User: A lone tryptophan sits in a strand at the site I am studying on a YD repeat-containing protein.

Target: MEKMLHLLETFTARGSDGQTYRVQAYEHLARLDAVPDTQGLWEPTGLTEYKLADGRHVSVDKDGAMTLAGTGMRLERDPSLQA

Starting antibody Fv: VH: QVQLVQSGAEVKKPGSSVKVSCKASGGSKSIGYIGWVRQAPGQGLEWVGSVIAAFGTTNYARKFQGRVTITADKSSNIAYMELTSLRFEDTAVYYCARVVYAISEYDPDLPRPVLAVWGQGTTVTVSS VL: QSALTQPPSASGSPGQSVTISCTGTYNDVGRYNSVSWYQQHAGKVPKLMIFEVSKRLSGVPDRFSGSKSGNTASLTVSGLQAEDEADYYCSSSDSETKTFVFGGGTKLTVL

Folding the sequences together gives this model.
């Protein structure tokens, strides 16, 4: 099954260090096998991936809490920025 | 094959609210990306808005901004559309549809939403 | 009212061809291959027929074809059959904003 990443959204988050971060939200897409033989159609799989612009990954736990990989720093979406 | 099943018909008074559900089943386990379209009696199709369940990201048509809330519950694979301050003009069939992306080899960076699978529709009647 | 303009009706006899137009702005029609076509039989739900102007969804007969020129997209139904009698809607979606607009619809009658 063919798969791809689609950058869906970029948003601002505040780190526990007080700094702001721009987080890129990617959704995983898969070619649509359930629709009769339709070329060029892709559906979201439900898998997500979050990264900073510099490529560092952001992990999201089952409660939705975001942590910057490698540092353990908590990130929180900041609705006051670009809202 | 993904199927969308919507909640039953509603009769509401002006000024009240309605919440229509849309459950995805079959195919993928994810509710995915759900759009909402309405059709008043004898009229055409009108975009209401959408939600991308994995992120909770919403888009609302300008006409409905402030009156519509679209949500998704990933654990149950149900999306909801709530419309408040109902008017007689809100009488319509409300459809949910699973949004997929058309991705061209010529413009691979411009995934284009299309409405691939439609629910059966929910008739909402606003009557005094 | 509608952002995309379609004729309100079209007709043809069995075996003939009919073309339904969909005219919009450069951003909605001309700039990208953004137009899709939906078919709705009376009392039924809409279904996707054509996307990216000219691509047929699998299972759609090849007598349905799409094209565009300038800011006008067209759906052509050749070899008309009685079952083609339905309402046809064009739509355009924006890749960035994720918004949709629809044409007002065309009632196709097979005479």

How do they meet?

Model: All structures and outcomes here are model predictions, not experimental results. Numbering runs sequentially along each chain. That tryptophan, target Trp42, forms a backbone hydrogen bond with heavy-chain Tyr101 in CDR-H3, which also hydrogen-bonds to target Glu27. Heavy-chain Phe55 in CDR-H2 lies across the target's strands, and heavy-chain Arg98 forms a salt bridge with target Glu43.

User: Suppose someone swaps in heavy-chain V100L. Is that an upgrade for binding?

Model: Yes, a predicted upgrade, and it becomes the baseline. Valine at this CDR-H3 position touches target Leu41 and Glu43. Leucine keeps both and reaches Leu32, Thr38 and Trp42. Its longer nonpolar side chain probably fills the space better, outweighing hydrogen bonds lost elsewhere to target Glu9 and Gly40.

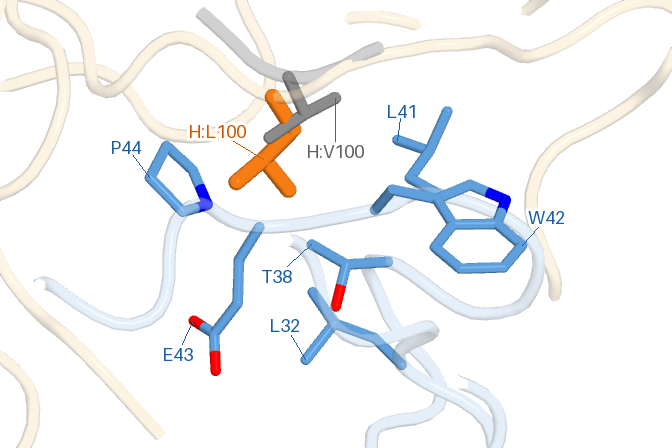
Heavy-chain V100L, old side chain gray and new orange, with target Leu32, Leu41 and Trp42 in blue. These views use one predicted model apiece and draw its polar contacts as dashes; the text goes by what most predictions agree on, which may be fewer bonds.

User: State whether light-chain L57I with K98Q is favourable or unfavourable for binding.

Model: Favourable, as modelled, so both carry forward. In CDR-L2, isoleucine keeps target Asp37 but releases Thr38 and Leu41, while light-chain Ser58 gains a hydrogen bond to target Gln39. In CDR-L3, glutamine rests against target Leu8, which lysine only grazes. Either substitution could be responsible.

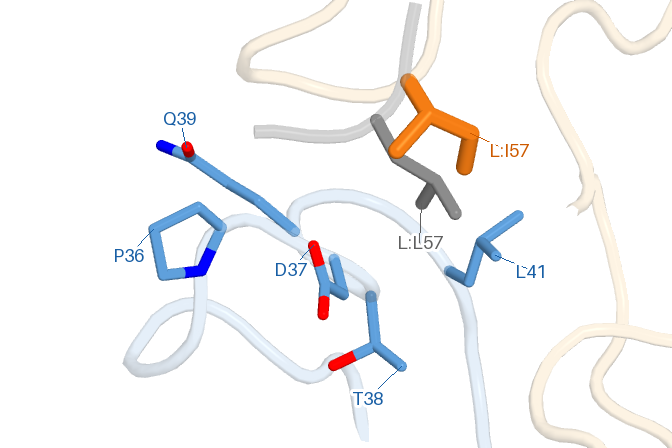
Light-chain L57I beside target Asp37, Thr38 and Leu41.

User: Is the heavy-chain F55G and A102L variant worse at binding than the baseline?

Model: Yes, it is predicted to be far worse. No reliable pose emerges. Glycine removes a ring that covers target Leu8, Tyr26 and Tyr50, and leucine adds bulk where alanine just brushes target Leu41. Both could hurt.

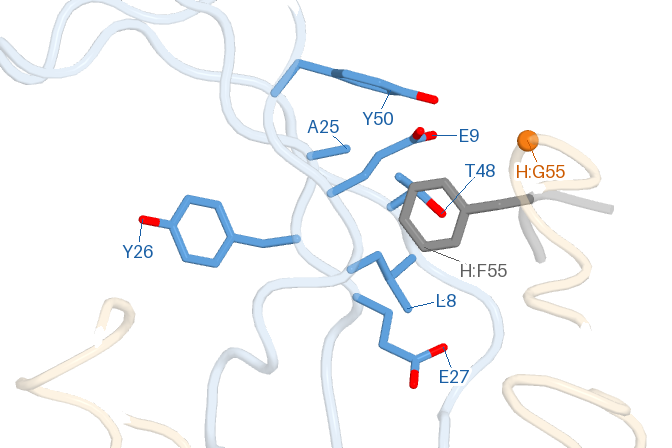
Heavy-chain F55G with target Leu8, Tyr26 and Tyr50.

User: Is heavy-chain S30N with L110N worth synthesizing for tighter binding?

Model: Probably not; computed binding looks unchanged. In CDR-H1, serine skims target Thr45 and asparagine hydrogen-bonds to its backbone, perhaps merely replacing water. Heavy-chain position 110 makes no lasting target contact either way.

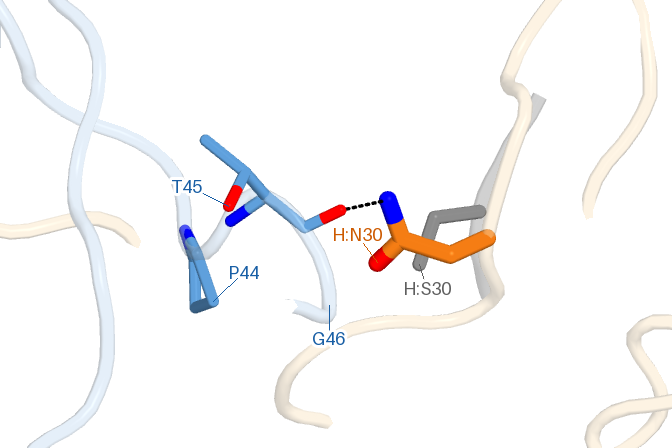
Heavy-chain S30N near target Pro44, Thr45 and Gly46.

User: Suppose I introduce heavy-chain Y101I and light-chain I57V. Is that an upgrade?

Model: No, a large predicted downgrade. Isoleucine retains the backbone bond to target Trp42 and contact with His6 and Leu29, but loses Pro44 and Glu27, having no hydroxyl to offer the carboxylate. The smaller valine also lets go of target Asp37, so the blame may be shared.

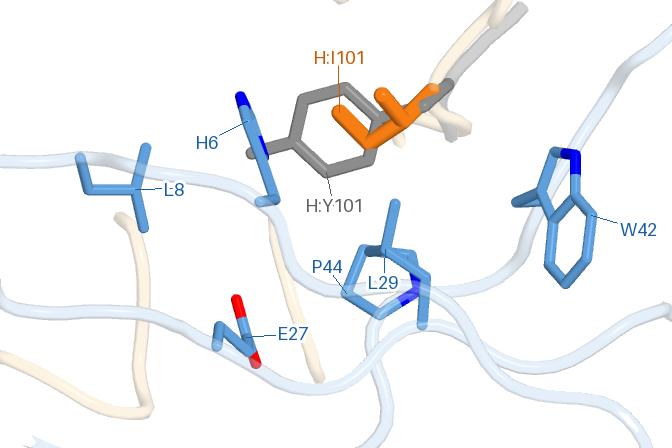
Heavy-chain Y101I among target His6, Glu27 and Trp42.

User: Is heavy-chain I103V with light-chain S58F favourable or unfavourable?

Model: Neither; it looks neutral in the prediction. Valine, like isoleucine, offers a nonpolar surface to target Met4 and Trp42. Phenylalanine stays against target Pro36 and Gln39 without serine's hydrogen bond, suggesting that bond is dispensable or compensated.

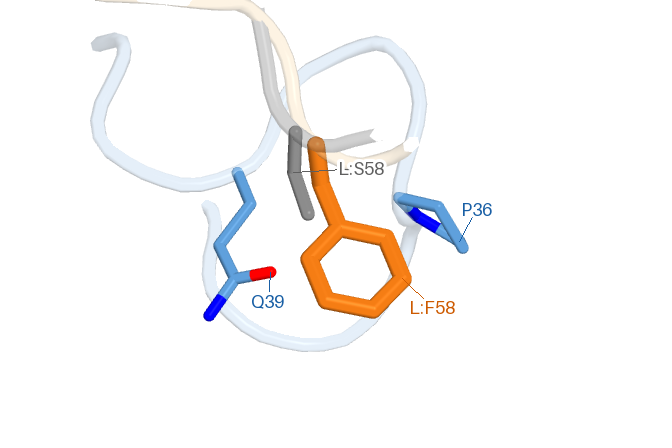
Light-chain S58F beside target Pro36 and Gln39.

User: Does heavy-chain Y101L with light-chain S58P bind worse than the baseline?

Model: Yes, far worse in the model. Leucine keeps the backbone bond to target Trp42 but gives up Glu27 and Pro44, hinting that hydrophobic bulk cannot replace tyrosine. Proline also abandons serine's contacts with target Pro36 and Gln39.

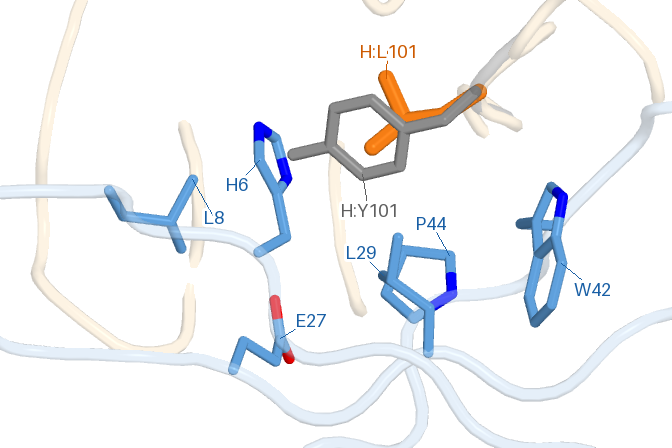
Heavy-chain Y101L with target Glu27, Trp42 and Pro44.

User: If I want tighter binding, should I make heavy-chain F55I with V99D?

Model: No, it is expected to bind far worse. Isoleucine touches only target Leu8 and Glu9, leaving most of the ring's patch. Aspartate loses valine's faint contact with target Pro44 and brings negative charge toward an acidic site, a possible further cost.

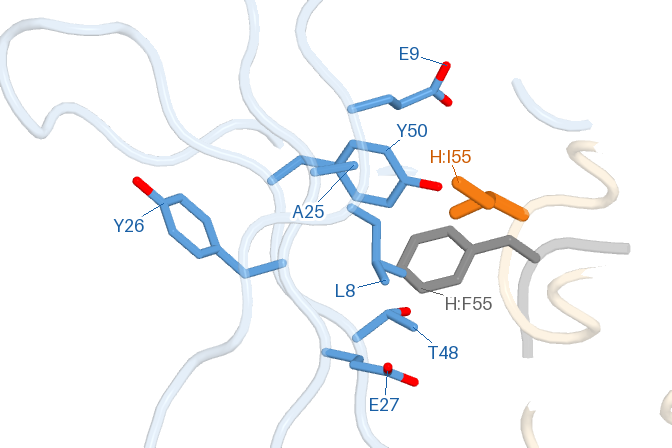
Heavy-chain F55I with target Leu8, Glu9 and Tyr50.

User: Would swapping in heavy-chain Y101N and light-chain S58F be an upgrade?

Model: No, a steep computed downgrade. The pose is too uncertain to read contacts. Since light-chain S58F appears in an earlier neutral variant, suspicion falls on asparagine, probably too short to span target His6, Glu27 and Pro44 as tyrosine does.

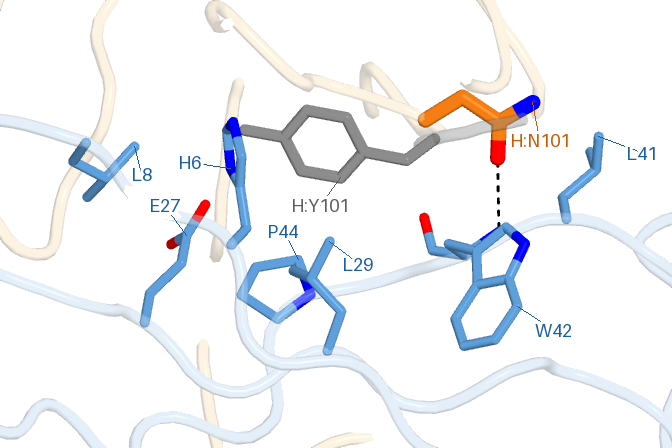
Heavy-chain Y101N among target His6, Glu27 and Pro44.

User: State whether heavy-chain S30N alone is favourable or unfavourable.

Model: Neither; it is predicted to be neutral. A glancing contact again becomes a hydrogen bond to the backbone of target Thr45, with no evident benefit. Serine stays.

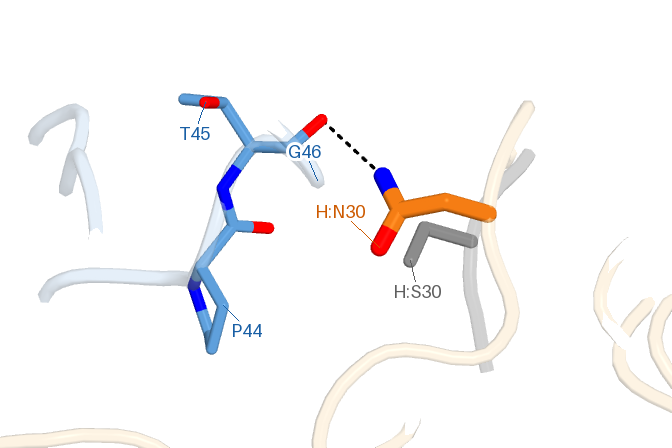
Heavy-chain S30N beside target Thr45 and Gly46.

User: Is the heavy-chain L100F and Y101H variant worse than the baseline?

Model: Yes, modelled binding is far worse. There is no dependable pose to inspect. Phenylalanine may crowd leucine's space by target Leu32 and Leu41, while histidine may fall short of target Glu27.

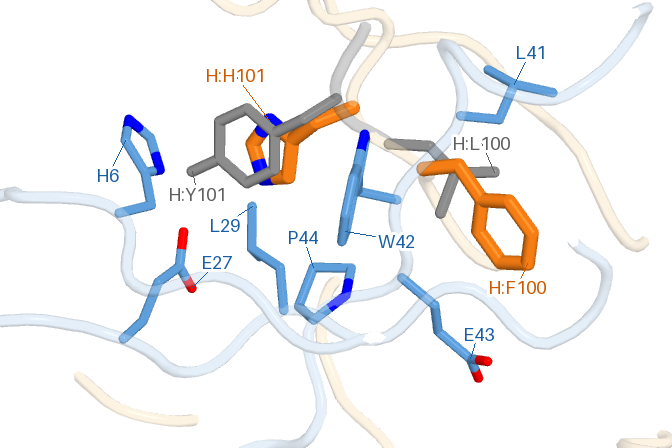
Heavy-chain L100F and Y101H with target Glu27, Leu41 and Trp42.

User: Is heavy-chain A54F with Y101H worth synthesizing?

Model: No, it is predicted to bind much more weakly. Its placement is again unresolved. Alanine sits against target Gly46, where a ring may not fit. Histidine is common to both of these variants, but neither isolates it.

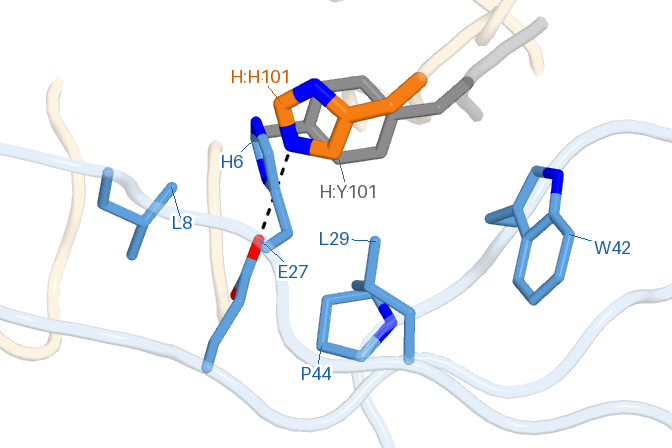
Heavy-chain Y101H near target His6, Glu27 and Leu29.

User: Suppose heavy-chain F55T and I103Y go in. Is that an upgrade?

Model: No, a large downgrade, as computed. Small, polar threonine only grazes target Leu8 and Tyr50, where phenylalanine lies broadly. Tyrosine keeps isoleucine's contact with target Met4 but loses Trp42, and heavy-chain Tyr101 separates from target Glu27. Any of these losses could matter.

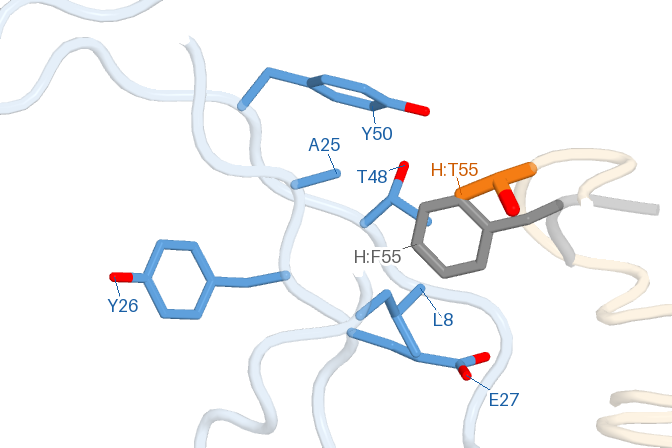
Heavy-chain F55T with target Leu8, Glu27 and Tyr50.

User: Is heavy-chain Y33I with light-chain I57L favourable or unfavourable?

Model: It is predicted to be unfavourable. In CDR-H1, isoleucine meets target Leu8 and Pro44, whereas tyrosine only brushes Pro44. The light-chain reversion trades target Asp37 for Leu41. Despite new hydrogen bonds elsewhere, heavy-chain Phe55 and Tyr101 both lose target Glu27, which may explain the decline.

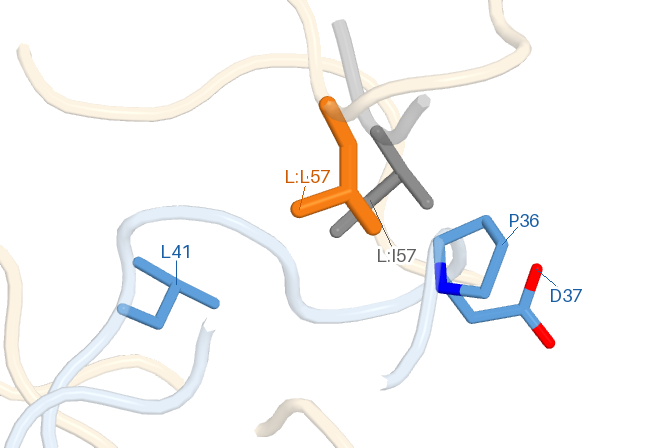
Light-chain I57L beside target Asp37 and Leu41.

User: Is the heavy-chain L100I and Y101T variant worse than the baseline?

Model: Yes, its expected binding is far worse. No trustworthy arrangement appears. Both replacements branch close to the backbone, so they plausibly lack leucine's reach toward target Leu32 and tyrosine's toward target Glu27.

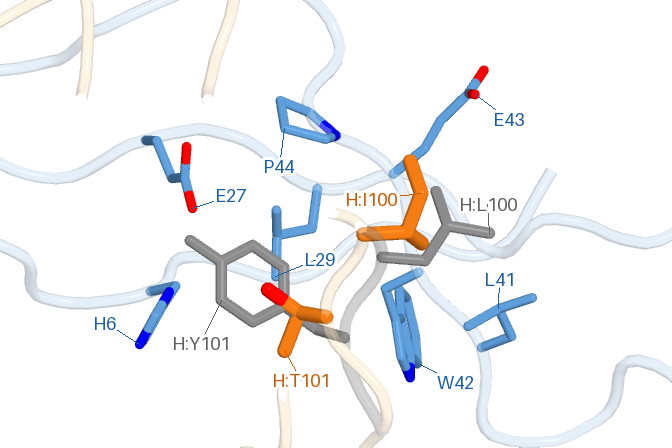
Heavy-chain L100I and Y101T with target Glu27, Leu41 and Trp42.

User: Is heavy-chain T57I with light-chain Q98R worth making for tighter binding?

Model: Yes, likely worth it; predicted binding improves, and both join the baseline. In CDR-H2, threonine has no stable target contact, whereas isoleucine lies against target Leu8 and Glu9. Arginine exchanges glutamine's packing against target Leu8 for a hydrogen bond to its backbone. The added nonpolar cover, the new bond or both may help.

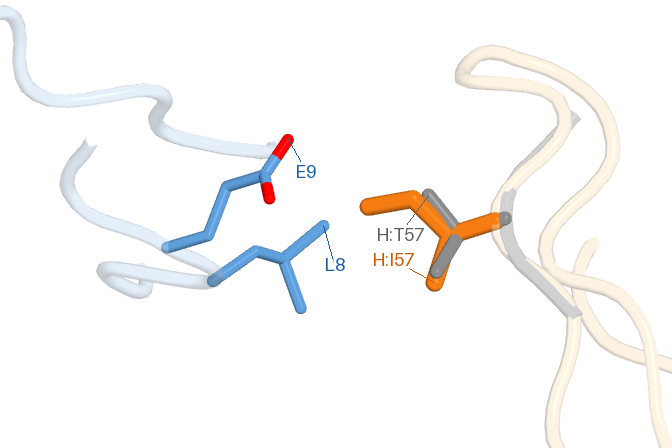
Heavy-chain T57I beside target Leu8 and Glu9.

User: Would heavy-chain A102P with light-chain I57S be an upgrade?

Model: No, a severe downgrade in the model. Proline touches target Leu41 more than alanine does, but removes a backbone NH and may distort CDR-H3. Serine nearly loses isoleucine's contact with target Asp37, and the neighbouring hydrogen bond to target Gln39 disappears.

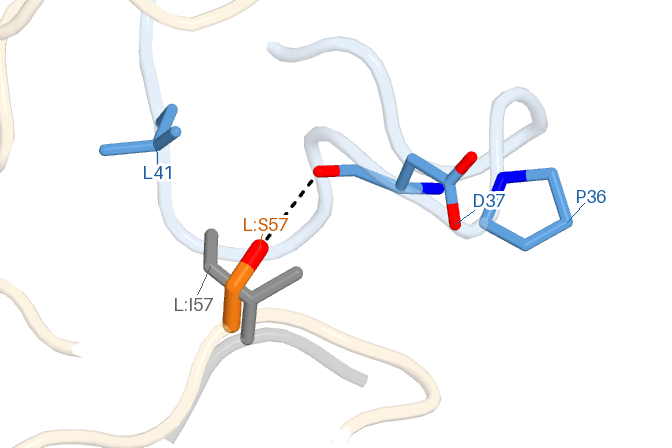
Light-chain I57S near target Pro36, Asp37 and Leu41.

User: State whether heavy-chain S30G with F55L is favourable or unfavourable.

Model: Neither; it is predicted to be neutral, so the baseline stands. Glycine gives up only faint contacts with target Thr45 and Gly46, but leucine retains just target Thr48 from phenylalanine's broad patch. The contacts do not explain this tolerance.

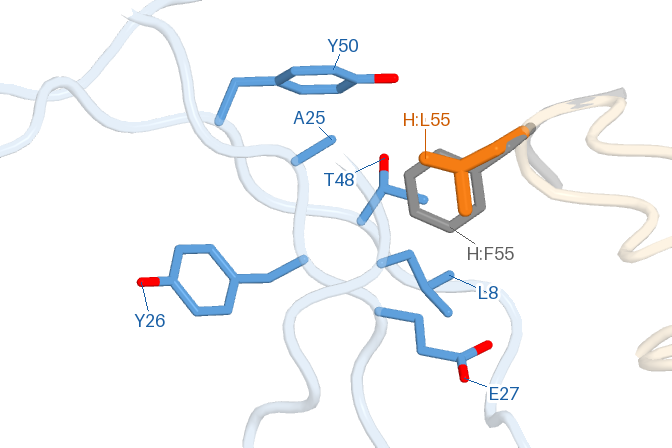
Heavy-chain F55L with target Leu8, Thr48 and Tyr50.

User: Which design comes out best overall?

Model: The one with heavy-chain V100L and T57I, plus light-chain L57I and K98R, reached through glutamine. It is predicted to bind far better than the start, with a confidently modelled interface.

Final design: VH: QVQLVQSGAEVKKPGSSVKVSCKASGGSKSIGYIGWVRQAPGQGLEWVGSVIAAFGITNYARKFQGRVTITADKSSNIAYMELTSLRFEDTAVYYCARVLYAISEYDPDLPRPVLAVWGQGTTVTVSS VL: QSALTQPPSASGSPGQSVTISCTGTYNDVGRYNSVSWYQQHAGKVPKLMIFEVSKRISGVPDRFSGSKSGNTASLTVSGLQAEDEADYYCSSSDSETRTFVFGGGTKLTVL

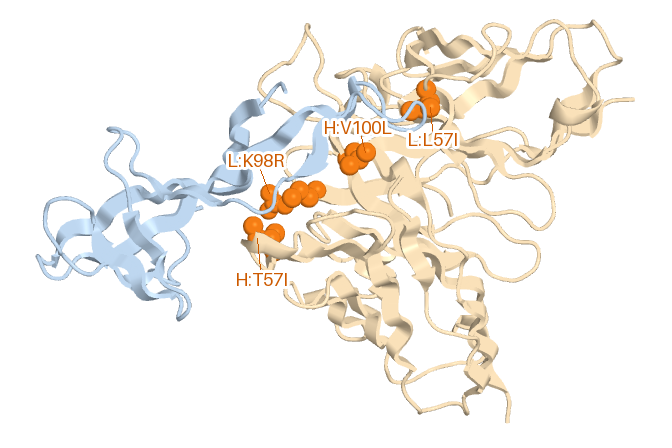
The final complex, target pale blue and binder pale orange, with side chains that differ from the start as orange spheres.

User: What does this target want from a binder?

Model: The predictions favour a CDR-H3 that follows the target's Trp42 strand. On the heavy chain, that means leucine at 100, a branched nonpolar residue at 103, Arg98 opposite target Glu43, and tyrosine at 101 to reach target Glu27. Every variant replacing that tyrosine fares far worse, although each carries a second substitution.

Around target Leu8, they favour heavy-chain Ile57 together with light-chain Arg98. Heavy-chain position 55 accepts phenylalanine or, in one neutral pairing, leucine, while variants with glycine, isoleucine or threonine there fare far worse. By the target's Asp37 loop, they favour keeping light-chain Ile57.

They also suggest avoiding aspartate at heavy-chain 99 and leucine or proline at heavy-chain 102, though none is tested alone, and expecting little from an extra hydrogen bond at heavy-chain 30.